Target, the bacterial transcription regulator TrmB N-terminal domain-containing protein: MNNDHAKPSMNQEIFKLGFGVETISVYLLCCGLTDQGAVISTKNLLGVWNGKPEALYEGIKILEERNILLKIISDLEDKSVYKLTDIKSWKP

Starting binder, a nanobody numbered sequentially along its chain: QVQLQESGGGLVQAGGSLRLSCAVSGITISTYTLYWYRQAPGKQRELVAIIGNGFPPIYADSAKGRFTISRDNTKNTVYLQMDNLKPEDTAVYYCNAFRGLTDYWGQGTQVTVSS

Folding the sequences together gives this model.
């Protein structure tokens, strides 16, 4: 049993930003990865994504533009790494 | 109370090696993503390496082939093995544990690589 005080990542404000279902799904997958101590990477997201890759990439881009995802490592291919951010940094 | 304590820094000649340790108390590192960052004087802090659950470690281009991140969950400690050190590696090195929206930072350890 984990007794530490890690803050859950999901914030219900995501549903108020006018995003489509695929972008919200990308956000929720990111929450799932980071809440388990897994790296949020394009590779890891592709491994769990069940839609078209283009929709995943577009969702990541939208979340990044709104400062919901912060890119940490940029690779020449589809192997970028991200962190989720606190609601205070989001662009409404 | 969560503490991350880096150690193992110091002065080393170019081409040498150092092993940094980050001892963690107050959380169980096995459920966190663990990072090493570094910050040289007058520069922004930059990522060096990442180790997370379920996937291989990830390295910044500057570290690939020379640095190795690892962890020992029984000792609740994360490591950075640094080989073939260069003067450009001179920086304060910080460990960071991140899960969800929660992160914890160490105080840093100085690494100085002389030419």
């Amino acid at each position: 049993m984990n007794n530490d005080h890690a803050k859950p990542s999901m914030n219900q404000e995501i549903f108020k930003l006018g995003f489509g279902v695929e972008t919200i799904s990308v956000y929720l997958l990111c929450c799932g990865l980071t809440d388990q101590g897994a790296v949020i990477s394009t590779k890891n997201l592709l491994g769990v994504w069940n839609g078209k890759p283009e929709a995943l990439y577009e969702g990541i881009k939208i979340l990044e533009e709104r400062n919901i995802l912060l890119k940490i490592i940029s690779d020449l291919e589809d192997k970028s790494v991200y962190k989720l951010t606190d609601i205070k940094s989001w662009k409404p | 109370q969560v503490q991350l304590q880096e150690s193992g820094g110091g002065l080393v000649q170019a081409g040498g090696s150092l092993r940094l340790s980050c001892a963690v108390s107050g959380i169980t590192i096995s459920t966190y993503t663990l990072y090493w960052y570094r910050q040289a004087p007058g520069k922004q802090r930059e990522l060096v390496a990442i180790i997370g659950n379920g996937f291989p470690p990830i390295y910044a281009d500057s570290a690939k082939g020379r640095f190795t991140i690892s962890r020992d969950n029984t000792k609740n400690t994360v490591y950075l093995q640094m080989d073939n050190l260069k003067p450009e590696d001179t920086a304060v090195y910080y460990c960071n544990a991140f899960r969800g929206l929660t992160d914890y930072w160490g105080q840093g350890t100085q690494v100085t690589v002389s030419s």

All structures and outcomes here are computed, and none has been measured experimentally.

Q: How does the mutant with T to S at position 28 and I to R at 50 stack up against the reference, the best design so far?

A: Far behind in predicted binding. T28 in CDR1 grazes target D4, and I50 in CDR2 skirts target V39, I73 and V81. The mutant has no reliable pose. Arginine may suit that greasy patch poorly, but neither swap is isolated.

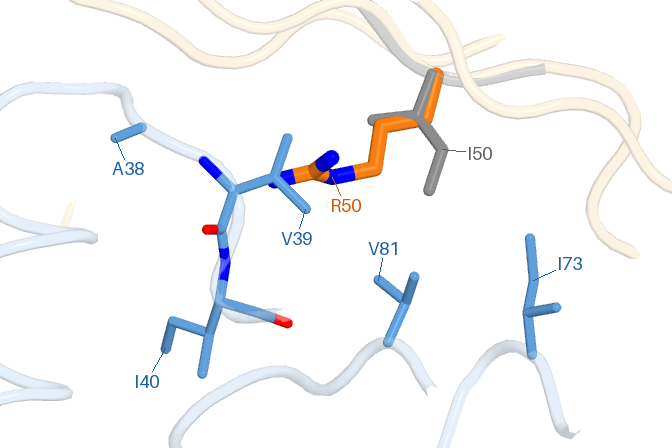
I50R, overlaid on the earlier pose near target V39, I73 and V81, with the old side chain gray, the new orange and target residues blue. Here and below, any dashes link polar atoms that lie close in one sampled model; the discussion ignores those that don't recur across predictions.

Q: Does T to L at position 31 weaken or strengthen predicted binding?

A: It strengthens it, making this mutant the reference. In CDR1, threonine only brushes target N2, D4, Q36 and G37. Leucine packs against D4, probably thanks to its longer reach.

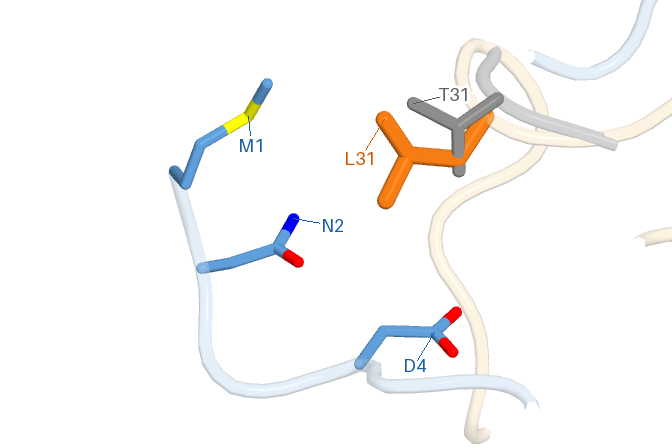
T31L beside target N2 and D4.

Q: Where does I to V at position 29, with T to S at 33, land?

A: Above the reference in the predictions, so both CDR1 swaps carry forward. Position 29 makes no lasting contact either way. T33 hydrogen-bonds to the backbone of target G37 and A38, while S33 pairs backbone to backbone with G37. Neither swap can be credited alone.

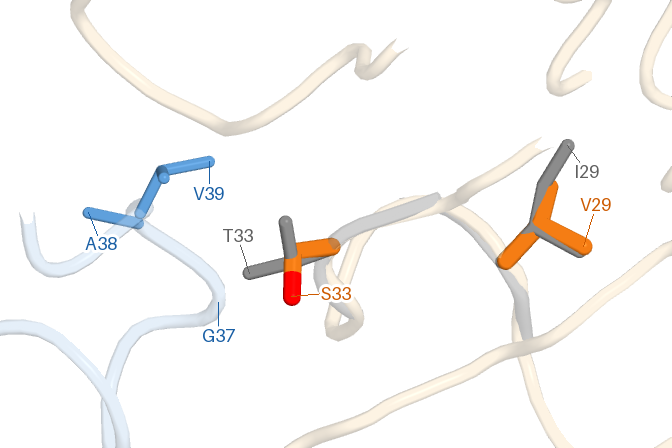
T33S and I29V with target G37, A38 and V39.

Q: Should I expect better or worse binding from L to I at position 31 with N to I at 96?

A: Worse is the prediction. I31 merely grazes target D4. In CDR3, I96 cannot keep asparagine's hydrogen bond to target K83, and binder Y35 and D103 lose that lysine too. Either swap could be responsible.

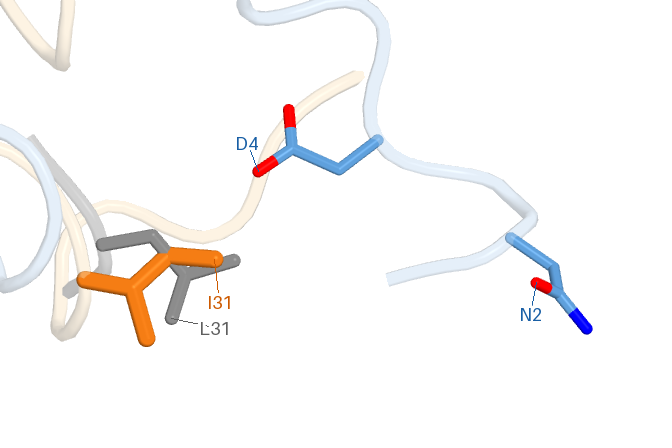
L31I beside target N2 and D4.

Q: What does G to A at position 100 do to predicted affinity?

A: It reduces it. This CDR3 residue keeps its backbone hydrogen bonds to target T34 and adds packing against target S9, so the contacts do not explain the drop.

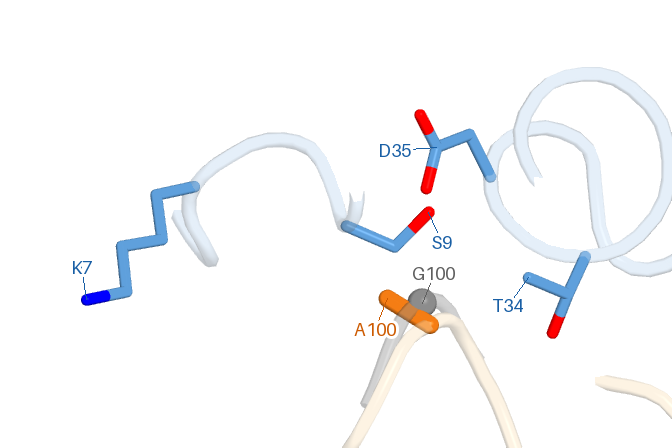
G100A near target S9, T34 and D35.

Q: How does G to R at position 100 compare with the reference?

A: It is predicted to fall behind. Arginine lies along target A6 to S9 and forms a salt bridge with target D35, but backbone pairing with target T34 and G37 is lost. Since small and large replacements both suffer, the loop may need glycine's backbone freedom.

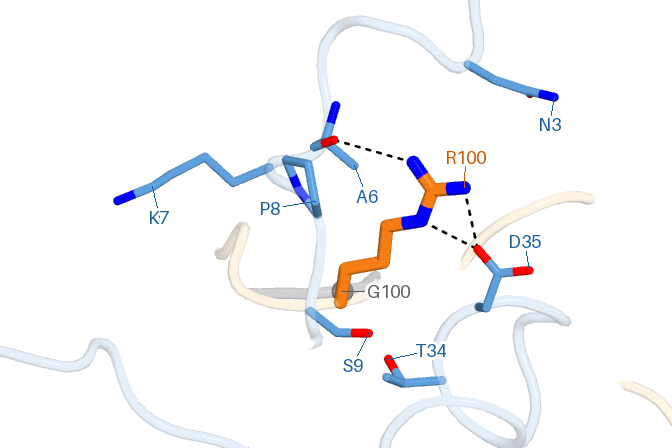
G100R among target A6 to S9, T34 and D35.

Q: Does Y to T at position 32, with I to Q at 50, weaken or strengthen modelled binding?

A: Neither; it is steady, and the reference stays. Position 32 in CDR1 gives up its hydrogen bond to target D4, while position 50 shifts its packing from target V81 to V39. Both changes may be tolerated, or their effects may cancel.

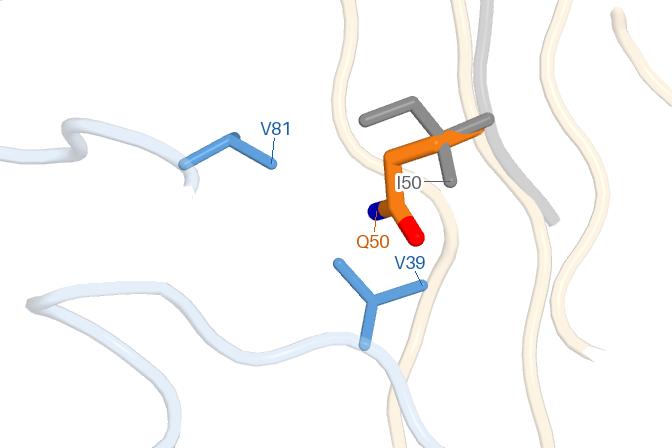
I50Q beside target V39 and V81.

Q: Where does Y to A at position 32 land relative to the reference?

A: Above it in predicted binding, and it becomes the reference. Alanine loses the hydrogen bond to target D4, and some bonds to the backbone of target T34, D35 and G37 go too. However, binder T28 now packs against D4, and framework L47 against target S74 and L76. Removing the ring may let the nanobody seat differently.

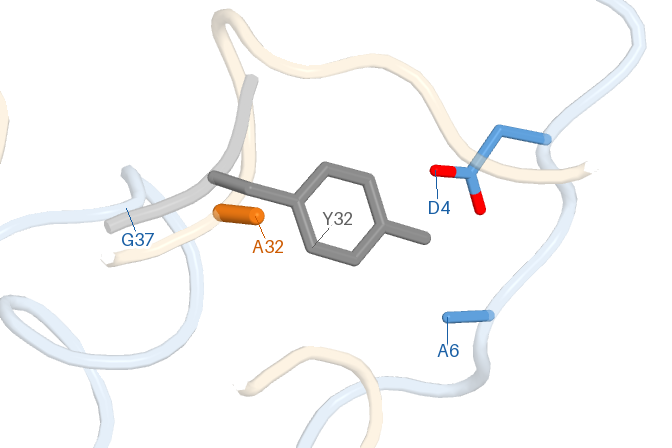
Y32A with target D4, A6 and G37.

Q: Would F to L at position 55 be expected to bind better or worse?

A: About the same, so F55 stays. This CDR2 ring rests against target L33, A38 and N44, whereas leucine keeps only N44. A smaller hydrophobic side chain apparently suffices.

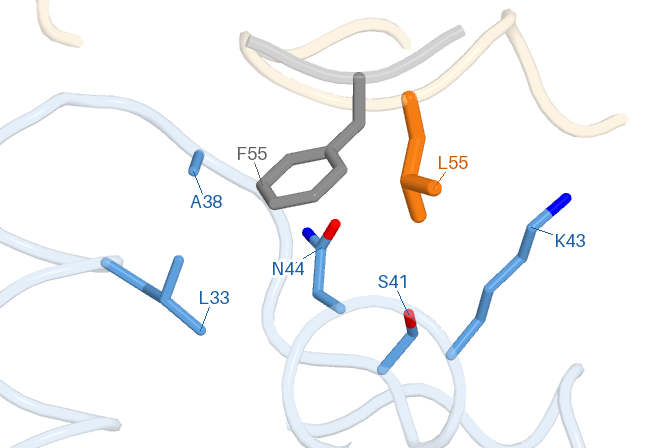
F55L near target L33, A38 and N44.

Q: What does L to Y at position 101 do to computed affinity?

A: It reduces it sharply. In CDR3, leucine nestles against target S9 and L84. Tyrosine hydrogen-bonds to the S9 backbone and packs along target L84 to D86, but binder T28 and L47 lose their packing on D4, S74 and L76. The ring may be too bulky here.

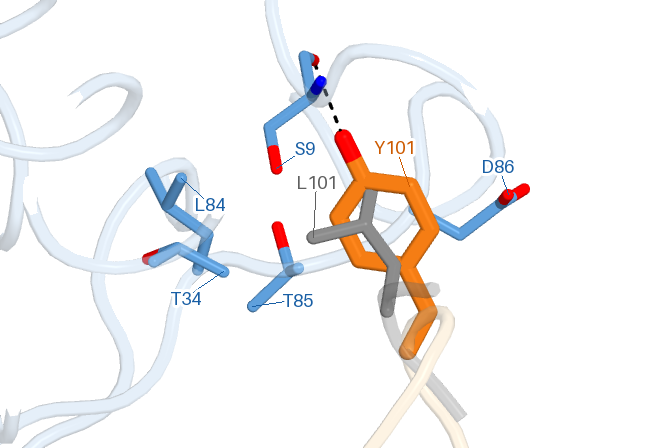
L101Y with target S9, L84, T85 and D86.

Q: How does F to H at position 55, with D to Y at 103, stack up?

A: Far behind in predicted binding. The more polar H55 leaves target L33, A38 and N44 for V39. In CDR3, Y103 replaces a salt bridge to target K83 with packing, and binder N96 loses its bond to K83. Lost charge pairing is a plausible cause, though the swaps are not separated.

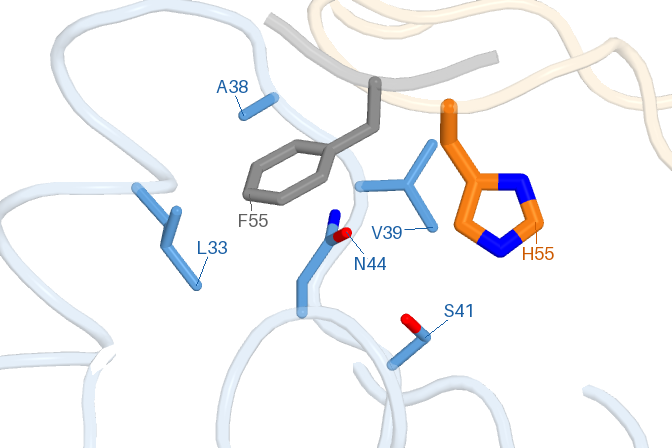
F55H near target L33, A38, V39 and N44.

Q: Does I to R at position 27, with G to F at 52, weaken or strengthen predicted binding?

A: It weakens it greatly, and no dependable pose emerges. I27 in CDR1 packs against target D4, and G52 in CDR2 sits near target G37 and V39. A ring at 52 might crowd that loop, but either swap could be at fault.

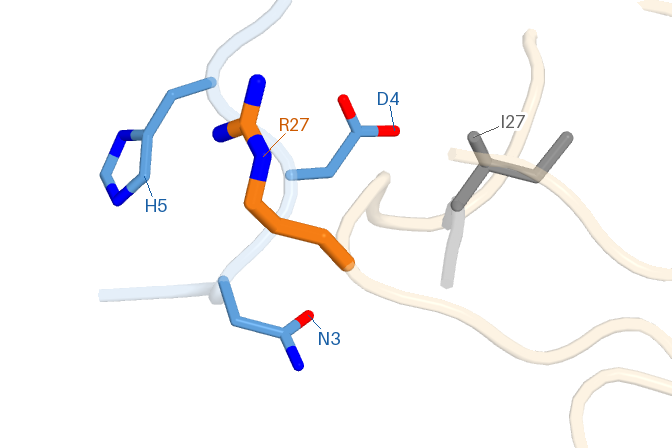
I27R, overlaid on the earlier pose, near target N3, D4 and H5.

Q: Where does P to G at position 57 land?

A: On par in the predictions, and P57 stays. Neither residue holds a target contact from this CDR2 position. Packing by binder L47 and I50 shifts toward target I73, but proline's rigidity seems dispensable.

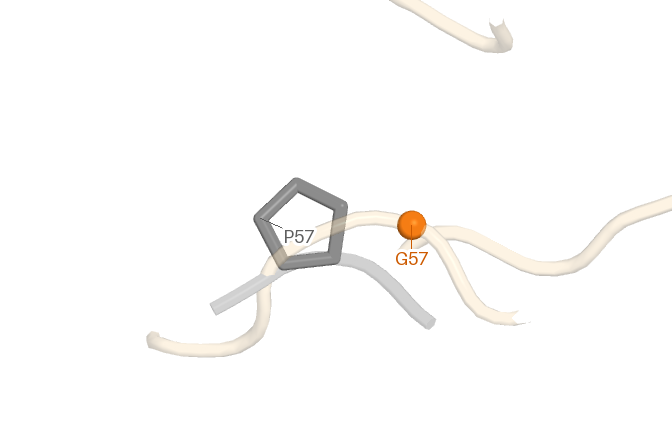
P57G, with no target residue close enough to draw.

Q: If I order N to Y at position 53 with F to L at 98, should I expect better or worse binding?

A: Much worse, by prediction. In CDR2, Y53 keeps the backbone pairing with target G37 but trades a hydrogen bond to the target Q36 backbone for packing. In CDR3, L98 hardly reaches target K83, where phenylalanine packs, and the bond from binder N96 to K83 disappears.

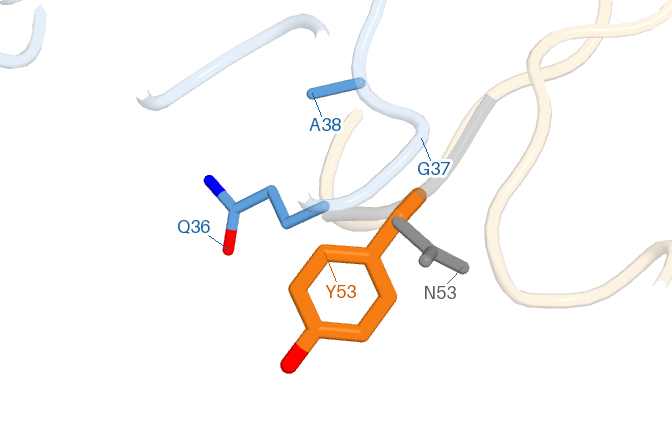
N53Y beside target Q36, G37 and A38.

Q: What does F to L at position 98 alone do to predicted affinity?

A: It reduces it sharply, so this swap could account for the previous drop without N53Y. Leucine still packs against target K83 here, but an aromatic face probably suits the lysine's long chain and positive charge better.

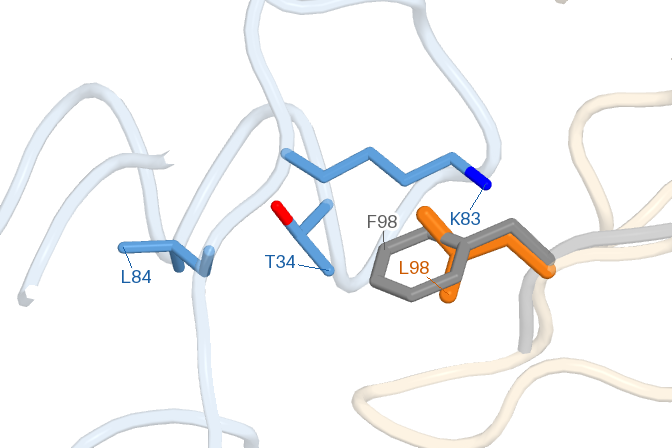
F98L with target T34, K83 and L84.

Q: How does T to Q at position 28 stack up against the reference?

A: Roughly level in predicted binding, so T28 stays. Glutamine keeps the backbone hydrogen bond to target D4 and exchanges packing there for a hydrogen bond to target N2, apparently an even trade.

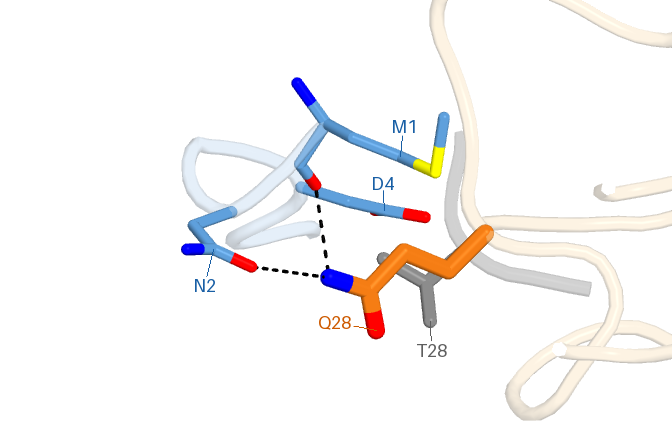
T28Q beside target N2 and D4.

The best design overall carries I29V, T31L, Y32A and T33S, and is predicted to bind far better than the start: QVQLQESGGGLVQAGGSLRLSCAVSGITVSLASLYWYRQAPGKQRELVAIIGNGFPPIYADSAKGRFTISRDNTKNTVYLQMDNLKPEDTAVYYCNAFRGLTDYWGQGTQVTVSS

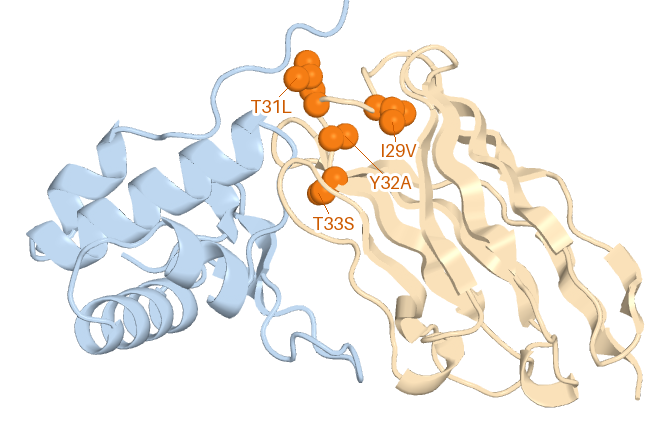
The final complex, with the target pale blue, the binder pale orange and changed side chains as orange spheres.

The predictions favor surrounding target K83 with an aromatic F98, a hydrogen-bonding N96 and an acidic D103, alongside Y35. Target D4 takes packing from binder I27 and T28 and a salt bridge from R99. Nearby, leucine is favored at binder position 31, and alanine over tyrosine at 32.

Hydrophobic binder residues cover the rest: L47, I50 and I58 around target L76, phenylalanine or leucine at 55 against target N44, and L101 against target L84. Binder N53 bonds to the backbone of target Q36 and G37, while Y59, D61 and K64 hold target D75 and E77.

The predictions argue against replacing G100, putting tyrosine at 101 or losing the ring at 98, even when new contacts appear. I50R, I27R, G52F, N96I and D103Y also merit caution, though each is seen only in a pair of swaps.